# Designing a minibinder for an arginine-rich site on TonB

How can a small helical protein cover a hydrophobic patch ringed by positive charge? This site on the energy transducer TonB from Micrococcaceae posed that problem, with aliphatic side chains and a tryptophan lying among several arginines. Nonpolar surface favors burial, whereas charged groups need partners to replace any water they lose.

Target sequence: MTALATRPRTASARRTADTLLHGPAHSPAVLPRGEEIARRARTEQGREELRRVRSLAAVIAVACVEVETGRRALRDLSAWLSPEVLDKLTRRMELLGAVAPAGPGRRPAPAVPPRAPASAPRPVGARVCEVAPGRVEASATVLWEGRARAFALRLERRLSRWKVTSVEIG

Starting binder, 86 residues: MSEEEVKEALKEFIEKLREAKEKKDYEKMADILNDLMIFIFLAEIPSELRSNLKREIAKILESPEKYEWGKRLEKLEKMLMDYINS

Computed backbone of the complex, before any changes:
Amino acid sequence: MTALATRPRTASARRTADTLLHGPAHSPAVLPRGEEIARRARTEQGREELRRVRSLAAVIAVACVEVETGRRALRDLSAWLSPEVLDKLTRRMELLGAVAPAGPGRRPAPAVPPRAPASAPRPVGARVCEVAPGRVEASATVLWEGRARAFALRLERRLSRWKVTSVEIG
Amino acid sequence: MSEEEVKEALKEFIEKLREAKEKKDYEKMADILNDLMIFIFLAEIPSELRSNLKREIAKILESPEKYEWGKRLEKLEKMLMDYINS
Repeated sequence: MTALATRPRTASARRTADTLLHGPAHSPAVLPRGEEIARRARTEQGREELRRVRSLAAVIAVACVEVETGRRALRDLSAWLSPEVLDKLTRRMELLGAVAPAGPGRRPAPAVPPRAPASAPRPVGARVCEVAPGRVEASATVLWEGRARAFALRLERRLSRWKVTSVEIG
Repeated sequence: MSEEEVKEALKEFIEKLREAKEKKDYEKMADILNDLMIFIFLAEIPSELRSNLKREIAKILESPEKYEWGKRLEKLEKMLMDYINS
């Protein structure tokens, strides 16, 4: 079997034929000035929102490392965590020995008194991608004492605020 | 960040919120409030104050009734000013 070109030689020609078969042109060649300005404003507002979500993702990732090292209580993140993520992180911290298992009617606590590290964790970078309106997939990397930790987060807008609804830690 | 620097930053947040409130720019108010939530999370302020501020900011952001935001912002502003003047 020879590796023949199984694709059309020109995708433009095929699209032209499909257009003729399926109806008239979909959009005008030039948008009215007012609609163009409004579209750009919405795009710029969207970019600002994604920047805020990227910052939040980085803050949450750093805070998670601070919780693992005993510098921060996991409950301090609750404003940004879905109940499912809070539960997942609580179990993770208990397994790592960073948080004592909860007794009846009380919150988990660090298993060992926290000690200040030689340096604070710092973010290396965060990337975000809006996969649907109000739903963002984020990745963040945190450095602490020569170790890198990767975080994969899903953030969803709930009313006027963002919540982490999924977390995977590398 | 020193306590004085934190209080100055909080004054700036209050000024931005007042401006957005006068313009009834609820999207801008939400942006400022989300930034403030991060700021107080990172700032060295009393733990009880941080918890109370977090709760009040969340109440505003989770309210679908935008006309109620003005009254809730007044409460939040008073809490911030009480700390600034302490």

In the starting design, binder helix 2 placed M37 and F41 on the hydrophobic patch, while N34 and L61 hydrogen-bonded to the backbone of the target's loop residue S160. Each variant was made from, and compared with, the best design up to that point, called the working design. All structures and effects on binding described here were computed, not measured.

## 1. S to F at position 51

S51, in binder helix 3, had no consistent contact with the target. With phenylalanine there, predicted binding was essentially unchanged, and the starting design remained the working design. The ring only grazed the target's R75, probably burying too little surface to matter.

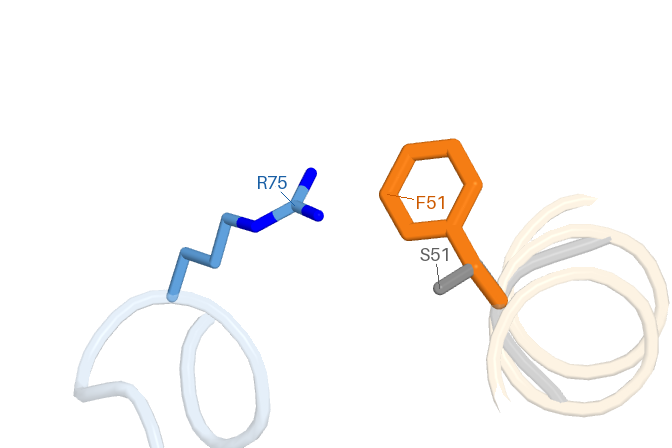
S to F at position 51 near R75, with the old side chain gray, the new one orange and the target's residues blue. In every panel, a dashed line is a polar contact in that particular model; only those that persist from model to model count as bonds in the text.

## 2. D to E at position 35

D35, in binder helix 2, formed a salt bridge with the target's R52. The glutamate variant ranked lower and was set aside. E35 lay against R52 without the salt bridge, and binder E27 lost its hydrogen bond to target Q45. Since the charge was unchanged, the extra methylene probably put the carboxylate out of position.

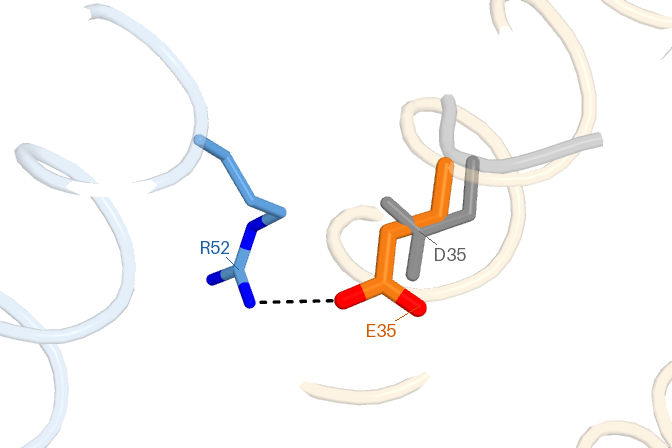
D to E at position 35, beside target R52.

## 3. W to L at position 69

W69, in binder helix 4, rested against the target's S160. Computed binding went down sharply with leucine, so tryptophan stayed. The variant could not be placed reliably on the target, leaving its contacts unknown. Leucine may have been too small to replace the broad indole ring against the loop.

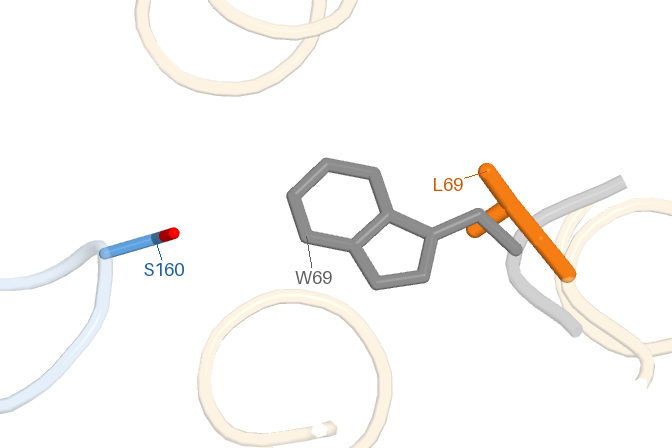
W to L at position 69, overlaid on the working design's pose near target S160.

## 4. I to F at position 38

In binder helix 2, I38 lightly brushed the target's V59 and W80. The substitution was predicted to impair binding severely and was not kept. No dependable binding arrangement emerged. Light contact need not mean spare room, and a rigid aromatic ring may have crowded the patch.

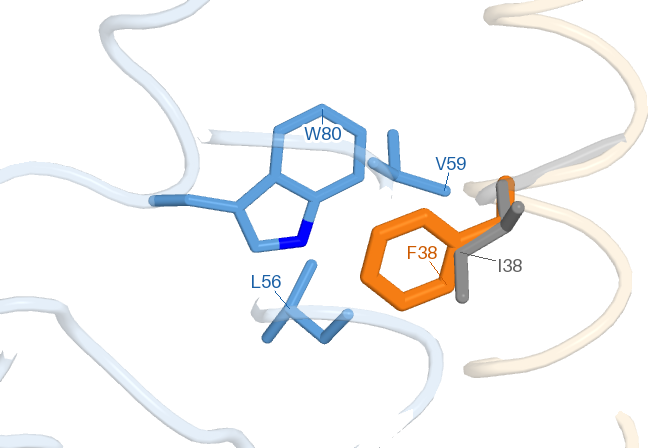
I to F at position 38, overlaid on the working design's pose with target L56, V59 and W80.

## 5. D to P at position 31

D31, in binder helix 2, lay against the target's R52 and formed a salt bridge with it, but also sat near the negatively charged target residue E48. The proline variant ranked higher and became the working design.

P31 still touched R52, although the salt bridge was gone, as were the hydrogen bonds from binder E27 to target Q45 and from binder K66 to target S160. Relief of repulsion from E48 may have outweighed those losses. Proline often disrupts helices but is better tolerated near their beginnings, which may have applied here.

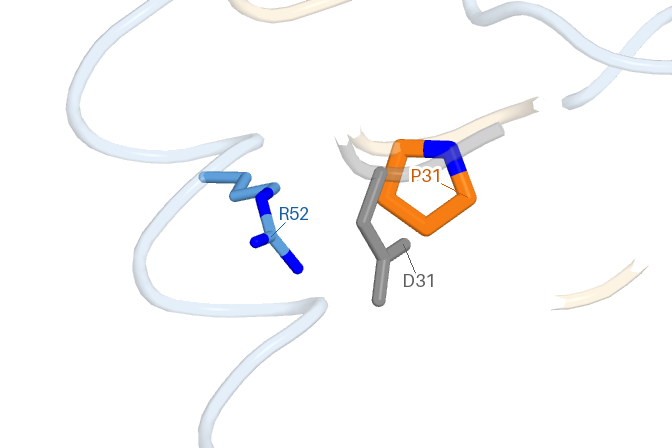
D to P at position 31, next to target R52.

## 6. D to E at position 35, with P31 present

In the new working design, binder D35 both leaned on target R52 and paired with its charge. Lengthening it to glutamate gave weaker predicted binding, and aspartate was retained. E35 again kept the contact but lost the salt bridge, while binder K66 regained its hydrogen bond to target S160. Seeing this in two backgrounds suggested that side-chain length mattered.

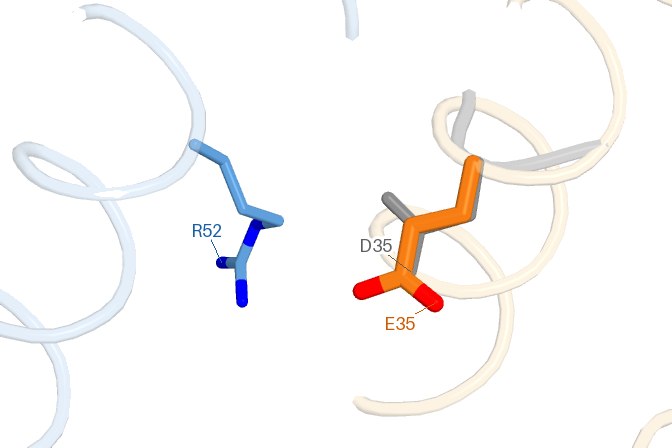
D to E at position 35 in the P31 background, with target R52.

## 7. D to N at position 35

This substitution replaced binder D35, the salt-bridge partner of target R52, with a neutral amide of similar size. It was expected to reduce affinity greatly and was dropped.

The binder shifted on the target. N35 touched target R52 and L20 and hydrogen-bonded to the L20 backbone. Binder E5 formed a salt bridge with target R14, and binder E12 and F13 met target L21. These new contacts did not compensate, suggesting that the charge pair at position 35 had helped anchor the binder.

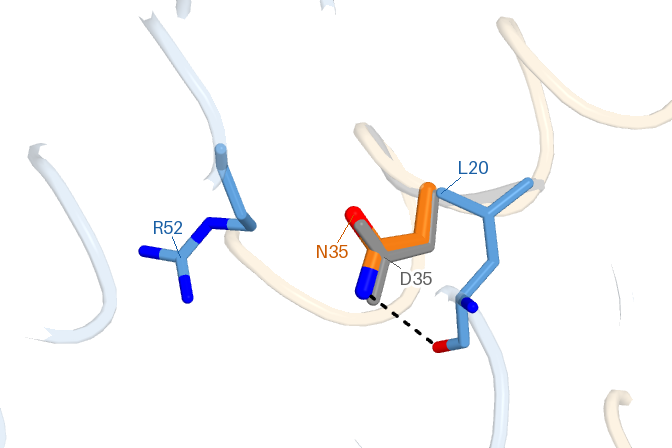
D to N at position 35 near target L20 and R52, with the earlier binder overlaid on the new pose.

## 8. P to E at position 31

Binder P31 sat against the target's R52. With glutamate in its place, the variant ranked far lower, so proline remained. E31 touched R52 and formed a salt bridge with it, but the binder's placement changed. Both acids at this position had now fared worse than proline despite pairing with R52, perhaps because negative charge was unwelcome near target E48.

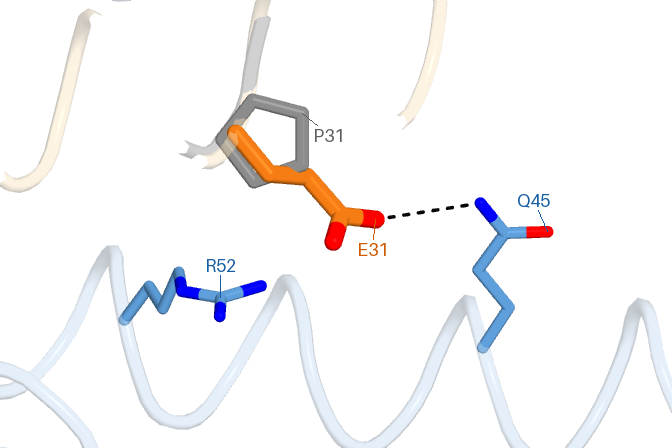
P to E at position 31 near target Q45 and R52, with the earlier binder overlaid on the new pose.

## 9. A to G at position 30

A30, in binder helix 2, made only glancing contact with the target's S160. Predicted binding was much weaker with glycine, which was not adopted. The modelled complex was too uncertain to read, and the small original contact did not explain the loss. Glycine's flexibility may have destabilized the helix.

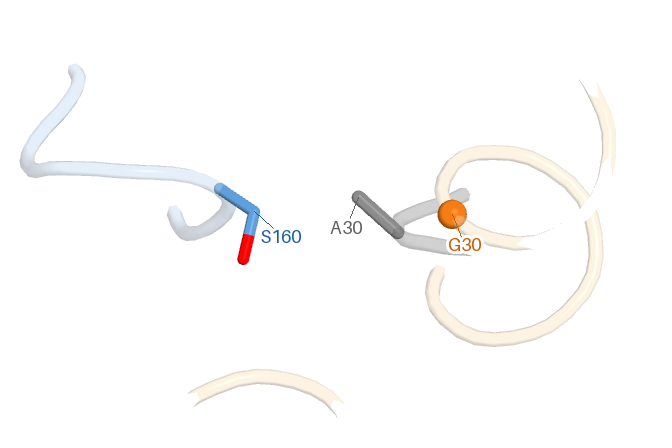
A to G at position 30, near target S160.

## 10. E to L at position 62

E62, in binder helix 3, lay along the target's R161 and formed a salt bridge with it. Leucine sent computed binding steeply down, and the working design kept glutamate. No trustworthy placement was found. Leucine could offer nonpolar contact but no countercharge for the arginine, a plausible reason for the decline.

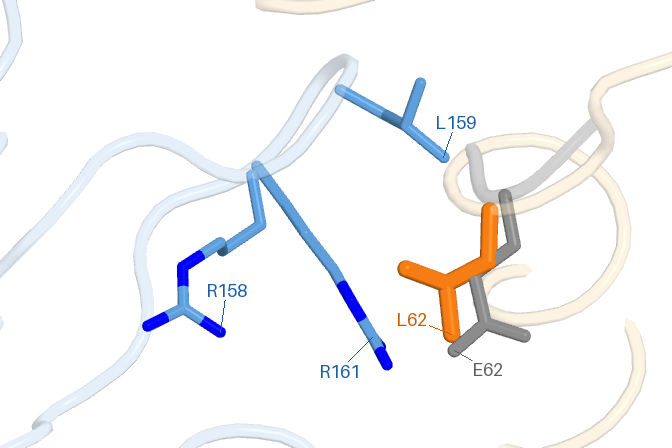
E to L at position 62, overlaid on the working design's pose with target R158, L159 and R161.

## 11. S to F at position 51 and S to T at position 63

Neither S51 in binder helix 3 nor S63 in the following loop contacted the target consistently. Together, the substitutions were predicted to improve binding, and both joined P31 in the working design.

F51 now rested against target R75, while T63 still had no stable target contact. An aromatic face can lie favorably against arginine, and threonine might have adjusted the binder's loop. Neither could take sole credit, because F51 alone had made little difference in the starting design and T63 was not tested separately.

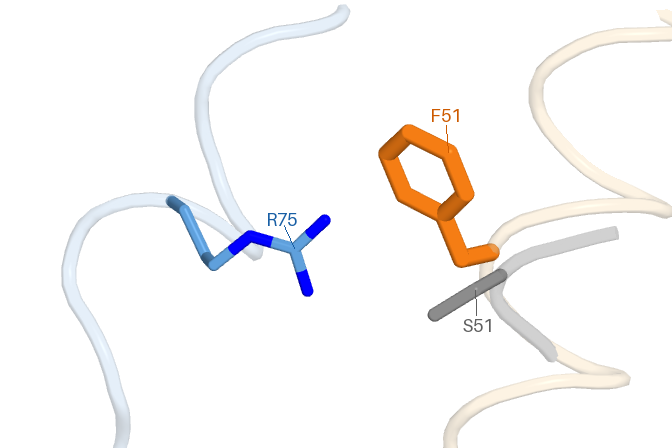
S to F at position 51, beside target R75.

## 12. M to L at position 37 and K to A at position 54

M37, in binder helix 2, contacted the target's W80, while K54, in helix 3, hydrogen-bonded to the backbone of target D76. This variant ranked lower, and neither substitution was carried forward.

L37 still met W80, but A54 only skimmed target A79. Binder P31 and I38 also lost their packing against target R52 and L56, respectively. The missing hydrogen bond, leucine's branched shape or both may have loosened the fit.

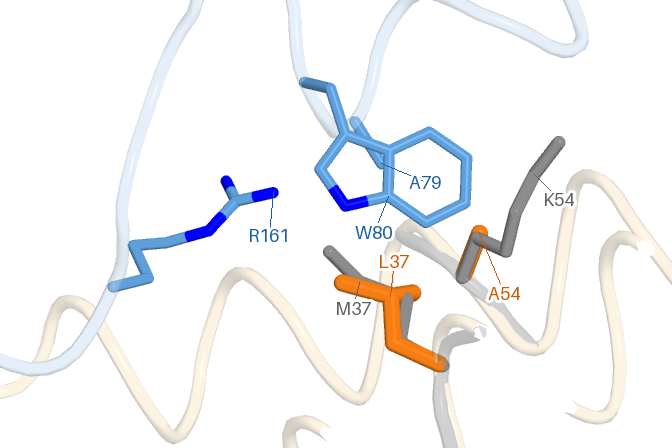
M to L at position 37 and K to A at position 54 near target A79, W80 and R161, with the earlier binder overlaid on the new pose.

## 13. P to W at position 31 and N to Y at position 34

Along binder helix 2, P31 touched target R52 and N34 hydrogen-bonded to the backbone of target S160. The pair was expected to reduce affinity substantially and was discarded. Its contacts could not be assigned with confidence. Two bulky rings a turn apart may have crowded the interface or cost the hydrogen bond, but their effects could not be separated.

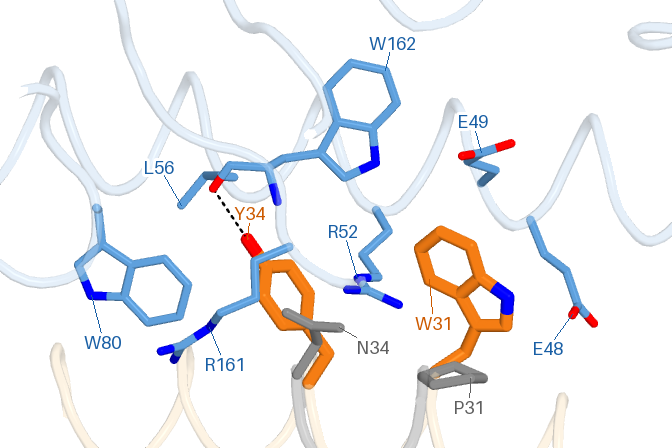
P to W at position 31 and N to Y at position 34, among target residues including E48, R52, W80 and R161.

## 14. F to P at position 41 and K to R at position 66

F41, in binder helix 2, nestled among target V59, A63, R72, D76, L77 and W80, and its backbone hydrogen-bonded to R72. K66, in binder helix 4, scarcely reached target S160. Computed binding went far down, leaving the working design as it was.

The variant had no reliable docked structure. Losing the ring and putting proline well inside a helix seemed a likely cause, although a contribution from R66 could not be excluded.

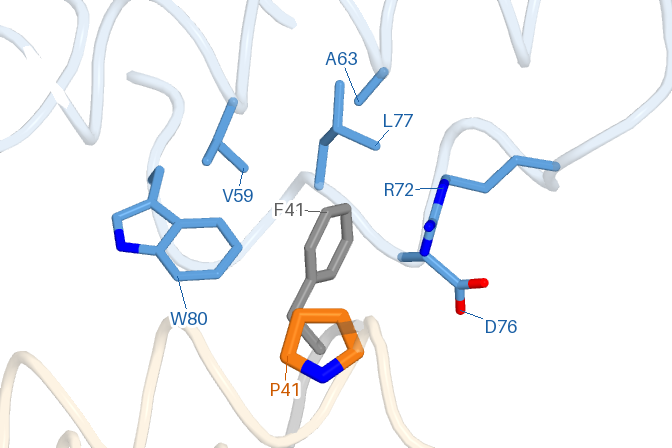
F to P at position 41, overlaid on the working design's pose with target V59, A63, R72, D76, L77 and W80.

## 15. E to D at position 62

Binder E62 still lay against target R161 in a salt bridge. Predicted binding was stronger with the shorter aspartate, and this variant became the working design.

D62 preserved both interactions with R161. Binder P64 gained contact with target L159, while binder P31 lost its packing against target R52. The shorter acid may have drawn the binder's loop closer to the target's without sacrificing the charge pair.

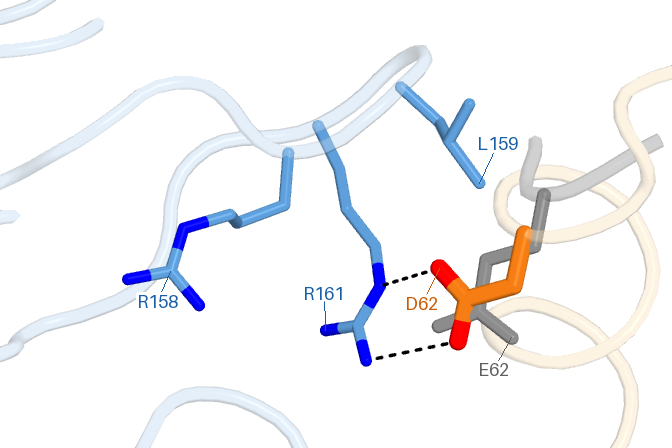
E to D at position 62, with target R158, L159 and R161.

## What this target wants from a binder

Variant 15 was the best design overall and ranked far higher than the start. It carried P31, F51, D62 and T63.

Final sequence: MSEEEVKEALKEFIEKLREAKEKKDYEKMAPILNDLMIFIFLAEIPSELRFNLKREIAKILDTPEKYEWGKRLEKLEKMLMDYINS

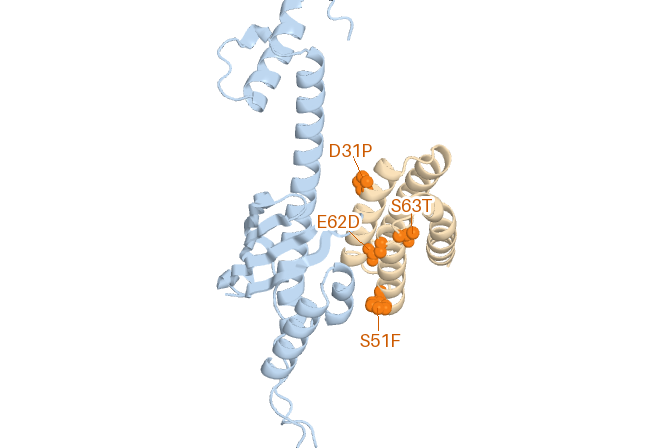
The final complex, with the target pale blue, the binder pale orange and side chains that differ from the start as orange spheres.

The predictions favored a nonpolar center, with binder F41 in the hydrophobic patch, M37 against target A79 and W80, and I38 against target L56. Around it, they favored short acids at binder positions 35 and 62, paired with target R52 and R161. In the final model, binder E48 also paired with target R75, and binder R50 and K54 with target D76.

At the target's S160, the favored design kept hydrogen bonds from binder N34 and the L61 backbone, along with the large ring of W69. Elsewhere on the binder, the predictions preferred alanine to glycine at 30, proline to either acid at 31, and F51 with T63 to the two serines.

They argued against neutralizing the acid at 35 or 62, lengthening it at 35, enlarging I38 to phenylalanine or shrinking W69 to leucine. Also disfavored, though only tested as pairs, were aromatics at 31 and 34, L37 with A54, and P41 with R66.